The target is a polymerase beta nucleotidyltransferase domain-containing protein from Pseudomonas.

Target sequence: MKKLDITIIKNAQRETAKLEFDRATSTLSIAFADGTQKTYSDIDIYVCFGLLRRDFNEVTFLCKGSKVNVYPSAMASQMSSGLVAYEVTMGEPDAKLVRIFDYEENNLTNDINEQIVYRNKWAESLQSH

Starting minibinder sequence: QKVKLKYEGPFELNTVELKSGEIVSVLIDQNDDGSFEAYVFAKDFNAKLEGKTLEEIEEMLNQ

Computed backbone of the complex, before any changes:
């Protein structure tokens, strides 16, 4: 079990939320400052984070894993449970590996499907020649 | 140049150059018993390394 603090925006205010996660069981838990707690288990921790973001859609999660242009490859999912993922730029085949819970405040989404769509568009942008 | 790794917290991500000249990412985490796991993300391979110390993992990467 690993513990990590993240920054969120909830009710228009920045606050700290406490994460706990376990790669072996693909389990992610969050505790908010008001004492609310939720636990998720799925195929990897990145999907758990997607379910968390969907459930708390009015909360902004200031994490690199929330960026529209960040998504784990199949290998990053298998090896890290999606704790690292690739940040991509349209038309550029080289991607940067980032930690999903590192701080980020720009280009965020709570909809993992938007991230999947972006990843697919990126892959299509590389098929010329 | 010899590979040196840094671990300052959970899931520390390093970028290192192997002897081949290849630049790889190494994700490092510490187990409850104090040993380390390292996941290597390279263009043509992926590997899991284990060591009691970071130095042991550095030695594996320098081979």
């Amino acid at each position: 079990m690993k513990k990590l603090d993240i920054t969120i925006i909830k009710n228009a205010q920045r606050e700290t939320a406490k994460l706990e996660f376990d790669r072996a069981t693909s389990t992610l838990s969050i505790a908010f400052a008001d004492g609310t707690q939720k636990t998720y288990s799925d195929i990897d921790i990145y999907v758990c984070f997607g379910l968390l973001r969907r459930d708390f859609n009015e909360v902004t999660f200031l994490c690199k894993g929330s960026k529209v242009n960040v998504y784990p490859s199949a290998m990053a999912s298998q090896m890290s449970s999606g704790l690292v993922a690739y940040e991509v730029t349209m038309g550029e085949p080289d991607a940067k590996l980032v930690r999903i819970f590192d701080y980020e405040e720009n280009n965020l989404t709570n909809d993992i499907n938007e991230q999947i769509v972006y990843r697919n568009k990126w892959a299509e942008s590389l098929q010329s020649h | 140049q010899k590979v040196k790794l840094k671990y300052e917290g959970p899931f520390e991500l390093n970028t290192v150059e192997l002897k081949s000249g290849e630049i790889v990412s190494v994700l490092i985490d510490q187990n409850d018993d104090g040993s380390f796991e390292a996941y290597v993300f390279a263009k043509d391979f992926n590997a899991k390394l284990e060591g009691k110390t970071l130095e042991e993992i550095e030695e594996m990467l320098n081979q």

All structures and binding effects described here are computed, and would need experiments to confirm them.

The first variant carries L13E, and its predicted affinity is down relative to the parent, which for now is the starting design. The replacement puts a negative charge in place of a hydrophobic side chain on the binder's first strand. Neither design can be placed reliably on the target, so no particular contact explains the drop.

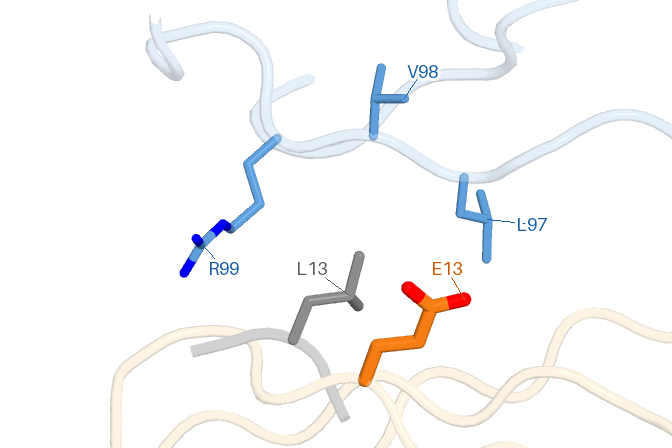
L13E with target L97, V98 and R99, showing the old side chain in gray, the new one in orange and target residues in blue. These views use one predicted model apiece and draw its polar contacts as dashes; the text follows the consensus of the predictions, so the two can differ.

L13G+E37N+Y39Q+F41M is predicted to make the binder less potent at binding the target than the parent. It removes a leucine side chain from the first strand, and a charge and two aromatic rings from the third. Losing so much nonpolar surface could be costly, but the binding geometry is uncertain and the four effects cannot be separated. The parent stays.

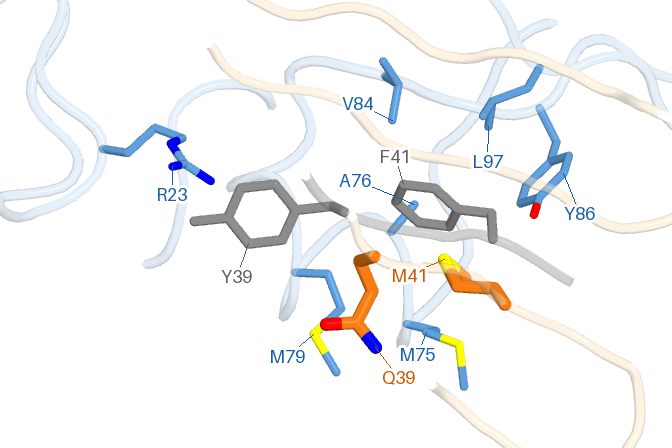
F41M and Y39Q, with target residues including R23, M79, V84 and L97.

Once Y39W is made, the binder is expected to grip the target about as tightly as the parent does. This third-strand position remains aromatic, with a larger ring system and no hydroxyl. The binder still finds no dependable placement, and the tryptophan is not kept.

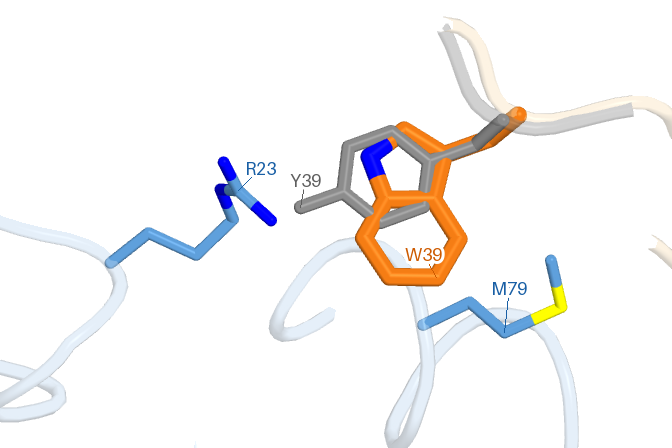
Y39W with target R23 and M79.

The next change is F11L+D29R+E37G+V40F, and the computed hold on the target is looser. A binder loop loses an aromatic ring, the third strand gains one, and the net charge becomes more positive. Glycine also tends to destabilize strands, although without a trustworthy complex the cause remains open. The set is dropped.

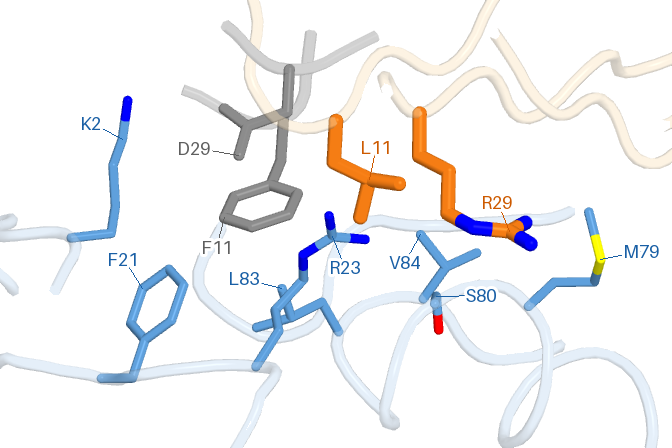
F11L and D29R, with target residues including K2, F21, R23 and L83.

After F11L+E12R+D29P+F41L, the modelled interface is less stable than the parent's. Two phenylalanines shrink to leucine, a charge is reversed, and proline enters the binder's second strand. Proline lacks the backbone NH used in strand pairing, so it may disturb the sheet, but there are no reliable contacts to consult. The parent is unchanged.

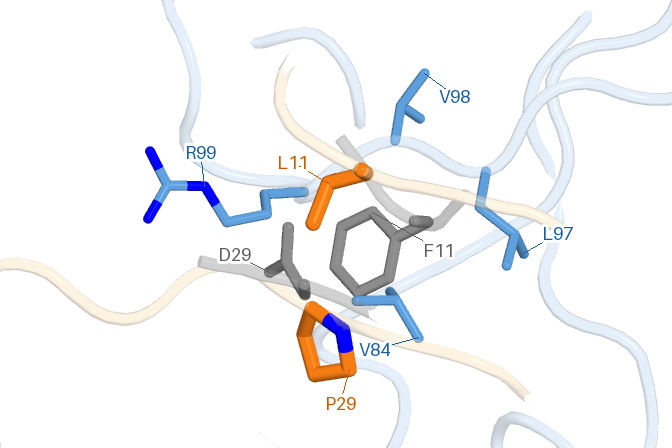
F11L and D29P with target V84, L97, V98 and R99, the old binder laid onto the new pose.

With D29R alone, predicted affinity is down. This isolates a replacement seen earlier in a group, and suggests that the binder's second strand is better served here by a short acid than by a long, positive side chain. How either design sits on the target is still unclear, and D29 stays.

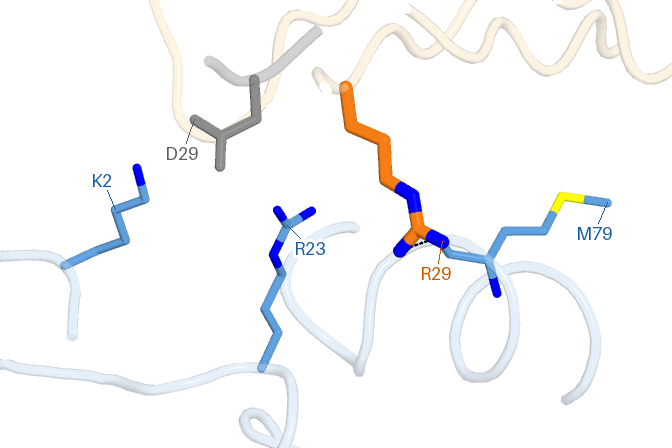
D29R with target K2, R23 and M79.

E12N is predicted to leave the binder about as potent at binding the target as the parent. A neutral amide takes the place of an acid on the first strand. A tie between two designs with no settled binding mode says little about that charge, and the replacement is not carried forward.

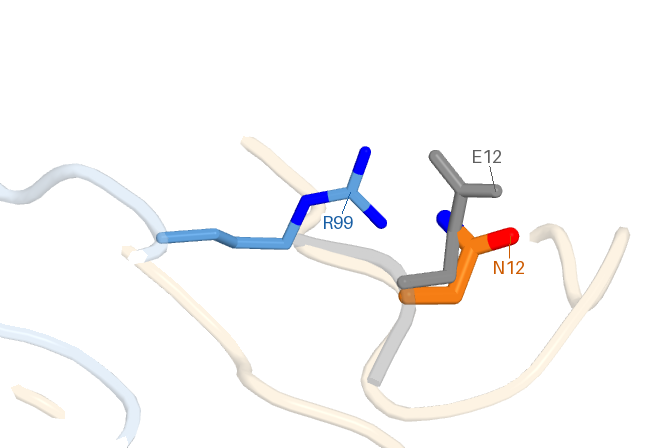
E12N with target R99.

Once D29E+Y39T+F41Y+N46Y is made, the binder is expected to grip more loosely than the parent. Its acid at 29 lengthens, position 39 loses its ring, 41 gains a hydroxyl and 46 becomes aromatic. The complex is too uncertain to show which of these matters, and the starting design remains the parent.

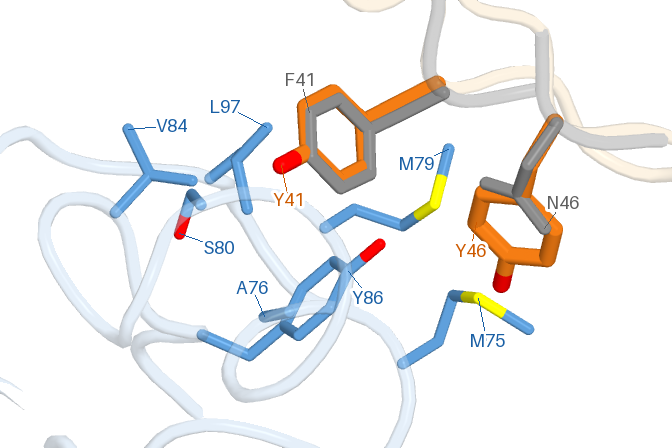
F41Y and N46Y, with target residues including M75, A76, M79 and V84.

The change F11Y+S25D+L27V+N46H makes the computed hold on the target far tighter, and the binder now has a well-defined placement. Its loop residue Y11 lies against target F21, R23, S80 and L83, and hydrogen-bonds to R23. On the second strand, D25 meets target L97 and V27 meets target V84. On the fourth, H46 rests against M75 and M79 of a target helix.

Much of this target surface is nonpolar, with polar groups alongside, which plausibly suits rings such as tyrosine and histidine that have both characters. No single replacement can take the credit, and there are no reliable earlier contacts for comparison. All four pass into the new parent.

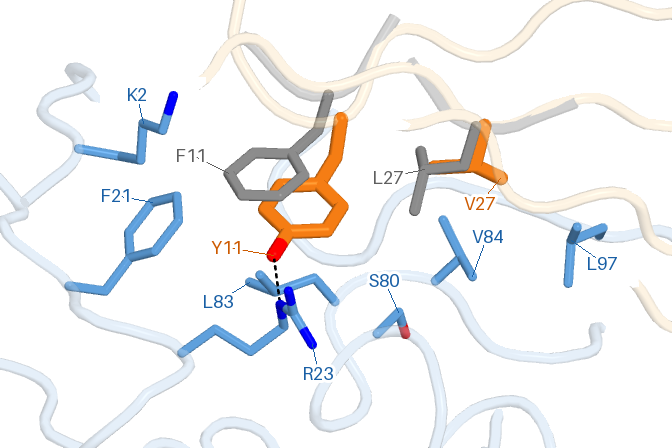
F11Y and L27V, with target residues including F21, R23, S80, L83 and V84.

After F41M, the modelled interface is less stable. In the parent, binder F41 sits against target A76, M79, V84 and L97, a hydrophobic patch spanning helix and strands. Methionine keeps target A76 and L97 and reaches M75, but gives up M79 and V84. Elsewhere, binder Y11 loses target R23, while binder P10 gains target K2, L4 and F21. A flat, rigid ring probably covers the patch better than a flexible chain, and F41 is retained.

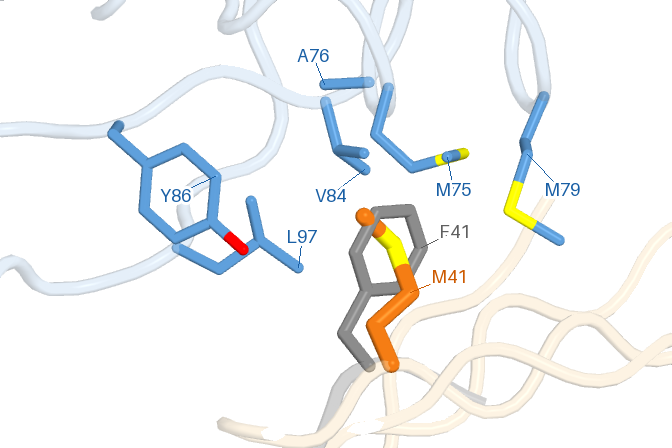
F41M with target M75, A76, M79, V84, Y86 and L97.

For E37I, predicted affinity is roughly flat. Binder E37 forms a salt bridge with target R23, which isoleucine only grazes. Binder D29 pairs with that arginine instead, binder Y11 lets go of it, and binder P10 picks up target K2 and L4. The substitute salt bridge may be why the original seems dispensable. With no clear gain, the parent keeps E37.

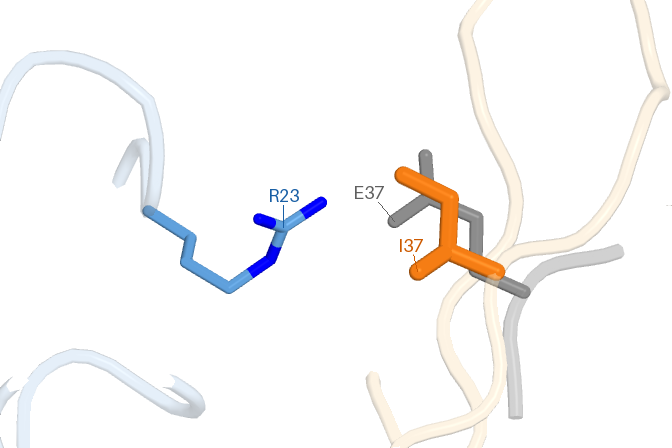
E37I with target R23.

Y11Q+N31Y+V40A+F41I is predicted to render the binder far less potent at binding the target, and its placement becomes uncertain again. In the parent, N31 and V40 only brush target K2 and M79, respectively, whereas Y11 and F41 are well engaged with nonpolar surface. Removing both rings is a likely cause, though the other replacements could contribute, for instance through the binder's own fold. None is kept.

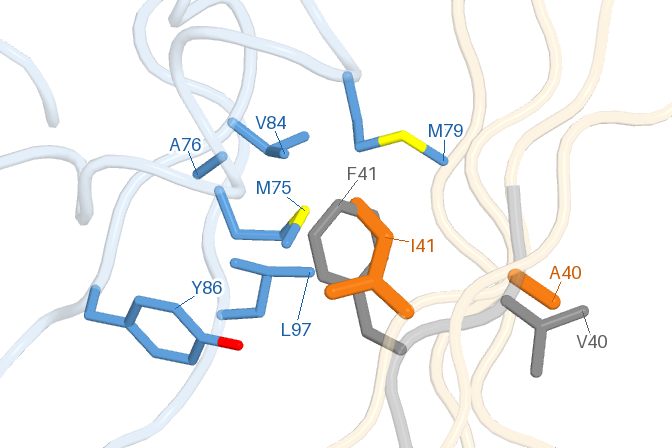
F41I and V40A, with target residues including A76, M79, V84 and L97.

Once Y39F is made, the binder is expected to grip the target more tightly than the parent does. Binder Y39 hydrogen-bonds to target R23 and leans on target M79. Phenylalanine keeps the methionine contact and lies against the arginine without that bond. Binder D29 also gains contact with target K2.

There are apparent costs: binder E12 loses its salt bridge to target R99, binder L13 leaves target V98, and binder K48 comes near the like charge of target R23. The inference is that a plain ring fits well enough here to outweigh them, so a hydrogen bond is not always worth preserving. This variant becomes the parent.

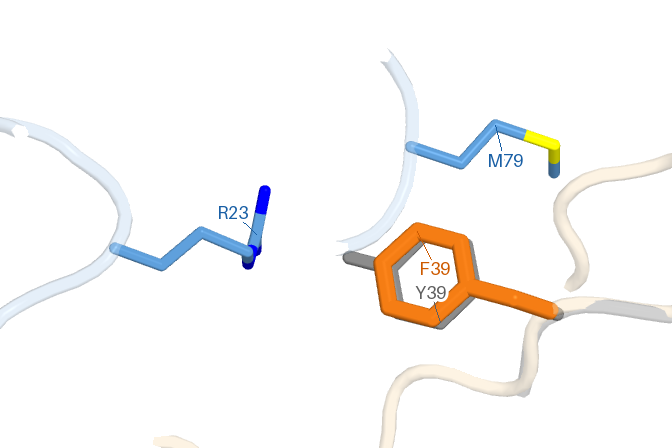
Y39F with target R23 and M79.

The next change is V27F, and the computed hold is tighter. Where valine touches only target V84, phenylalanine also reaches target R23, S80 and L83, probably filling space that the smaller side chain leaves open. The nearby binder loop adjusts: Y11 loses target R23, while P10 settles against target L4 and F21 and makes a backbone hydrogen bond to target K2. Binder D29 loses its packing against that lysine. F27 is carried into the new parent.

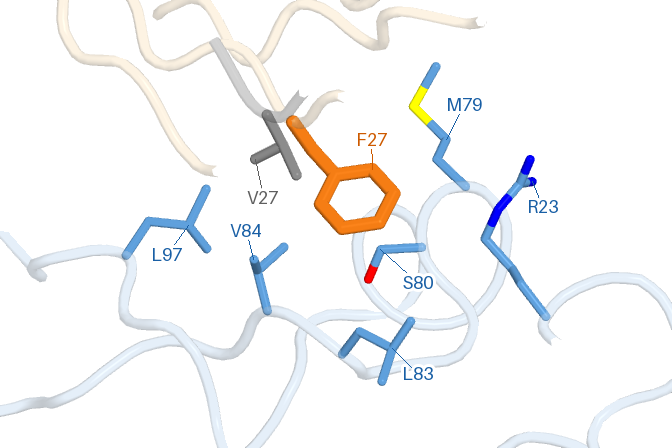
V27F with target R23, M79, S80, L83, V84 and L97.

After F41W, the modelled interface is far less stable. Tryptophan retains the phenylalanine's partners, target A76, M79, V84 and L97, and adds M75, so the contacts do not explain the loss. The larger ring system may fit only with strain. Touching more of the target does not guarantee a better prediction, and F41 stays.

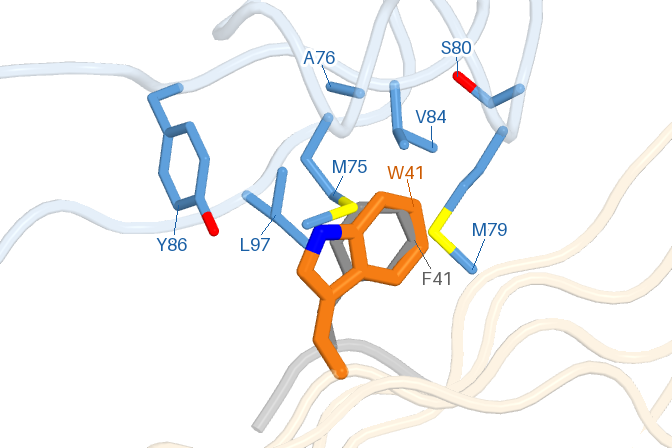
F41W, with target residues including M75, A76, M79, V84 and L97.

With Y11F+D29I+F39W+F41Y, predicted affinity is sharply down. Binder F11 still lies against target F21, L83, R99 and F101, but lacks the hydrogen bond that Y11 makes to the F101 backbone in this parent. Binder I29 touches target K2 and R23 without the salt bridges that D29 forms to both. Binder W39 gives up target R23 and gains a hydrogen bond to the backbone of target M79, while binder Y41 brings a hydroxyl to the same hydrophobic patch that F41 covers. The backbone bond from binder P10 to target K2 also disappears.

Lost charge pairing and a poorly accommodated hydroxyl are both reasonable explanations, but this variant isolates neither. The parent stands.

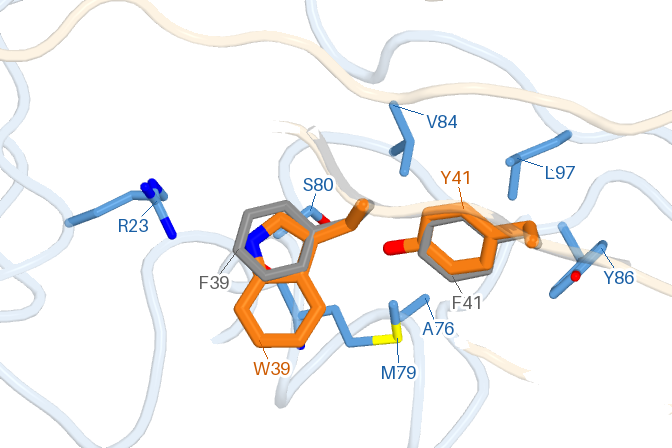
F41Y and F39W, with target residues including R23, A76, M79, V84 and L97.

Y11F+L13T+F27R+A47F is predicted to make the binder far less potent at binding the target, with no dependable placement left. In the parent, L13 rests on target V84, L97, V98 and R99, F27 rests on target R23, S80, L83 and V84, and A47 hardly reaches target M79. Threonine offers less nonpolar surface than leucine, arginine would bring a positive charge beside target R23, and position 11 again loses its hydroxyl. Any of these, or the added bulk at 47, could contribute, and the set is dropped.

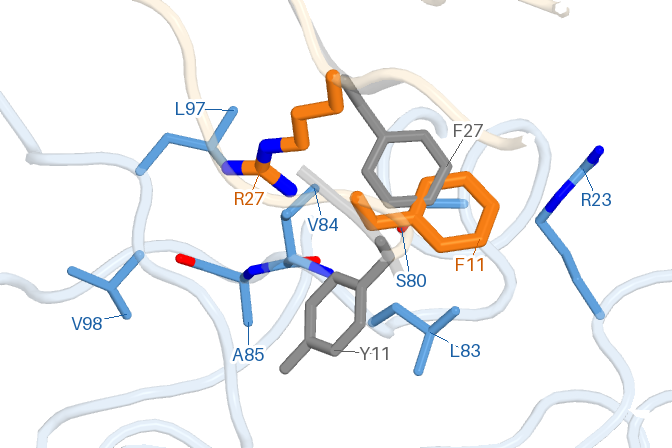
Y11F and F27R, with target residues including R23, S80, L83 and V84, the variant laid onto the parent's pose.

The best design overall is the parent produced by V27F. It differs from the start by F11Y+S25D+L27F+Y39F+N46H, has a confidently modelled interface, and is predicted to bind far better.

Final sequence: QKVKLKYEGPYELNTVELKSGEIVDVFIDQNDDGSFEAFVFAKDFHAKLEGKTLEEIEEMLNQ

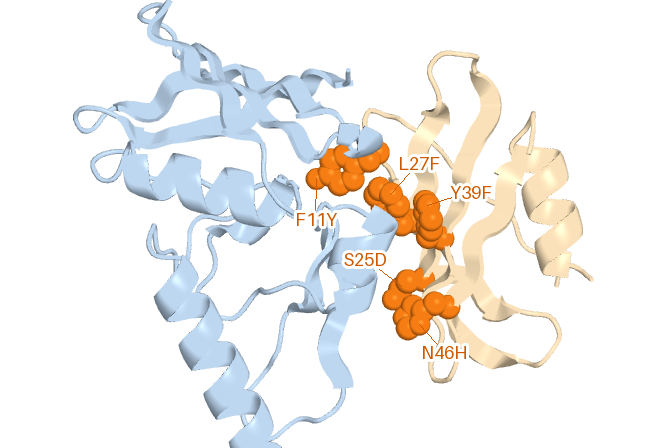
The whole final complex, with the target in pale blue, the binder in pale orange and side chains that differ from the start as orange spheres.

Against this target, the predictions favor a binder sheet that presents phenylalanines to a largely hydrophobic surface. Binder F27 covers target R23, S80, L83 and V84, binder F39 meets target R23 and M79, and binder F41 covers target A76, M79, V84 and L97. Single replacements support each choice: phenylalanine is preferred to valine at 27, to tyrosine at 39, and to methionine and especially tryptophan at 41.

Around these rings, the favored design has a tyrosine at 11 that both packs and hydrogen-bonds, a hydrophobic leucine at 13, and an acid at 29 facing target K2 and R23. Binder D25 and H46 add contacts, but like Y11 they arrive in a group, so their individual value is unknown. The salt bridge from binder E37 appears replaceable when D29 is available.

The predictions argue against a negative charge at binder position 13, a positive charge at 29, and a flexible or oversized side chain at 41. On the weaker evidence of combined replacements, they also discourage arginine at 27 and removing either the ring or the hydroxyl at 11.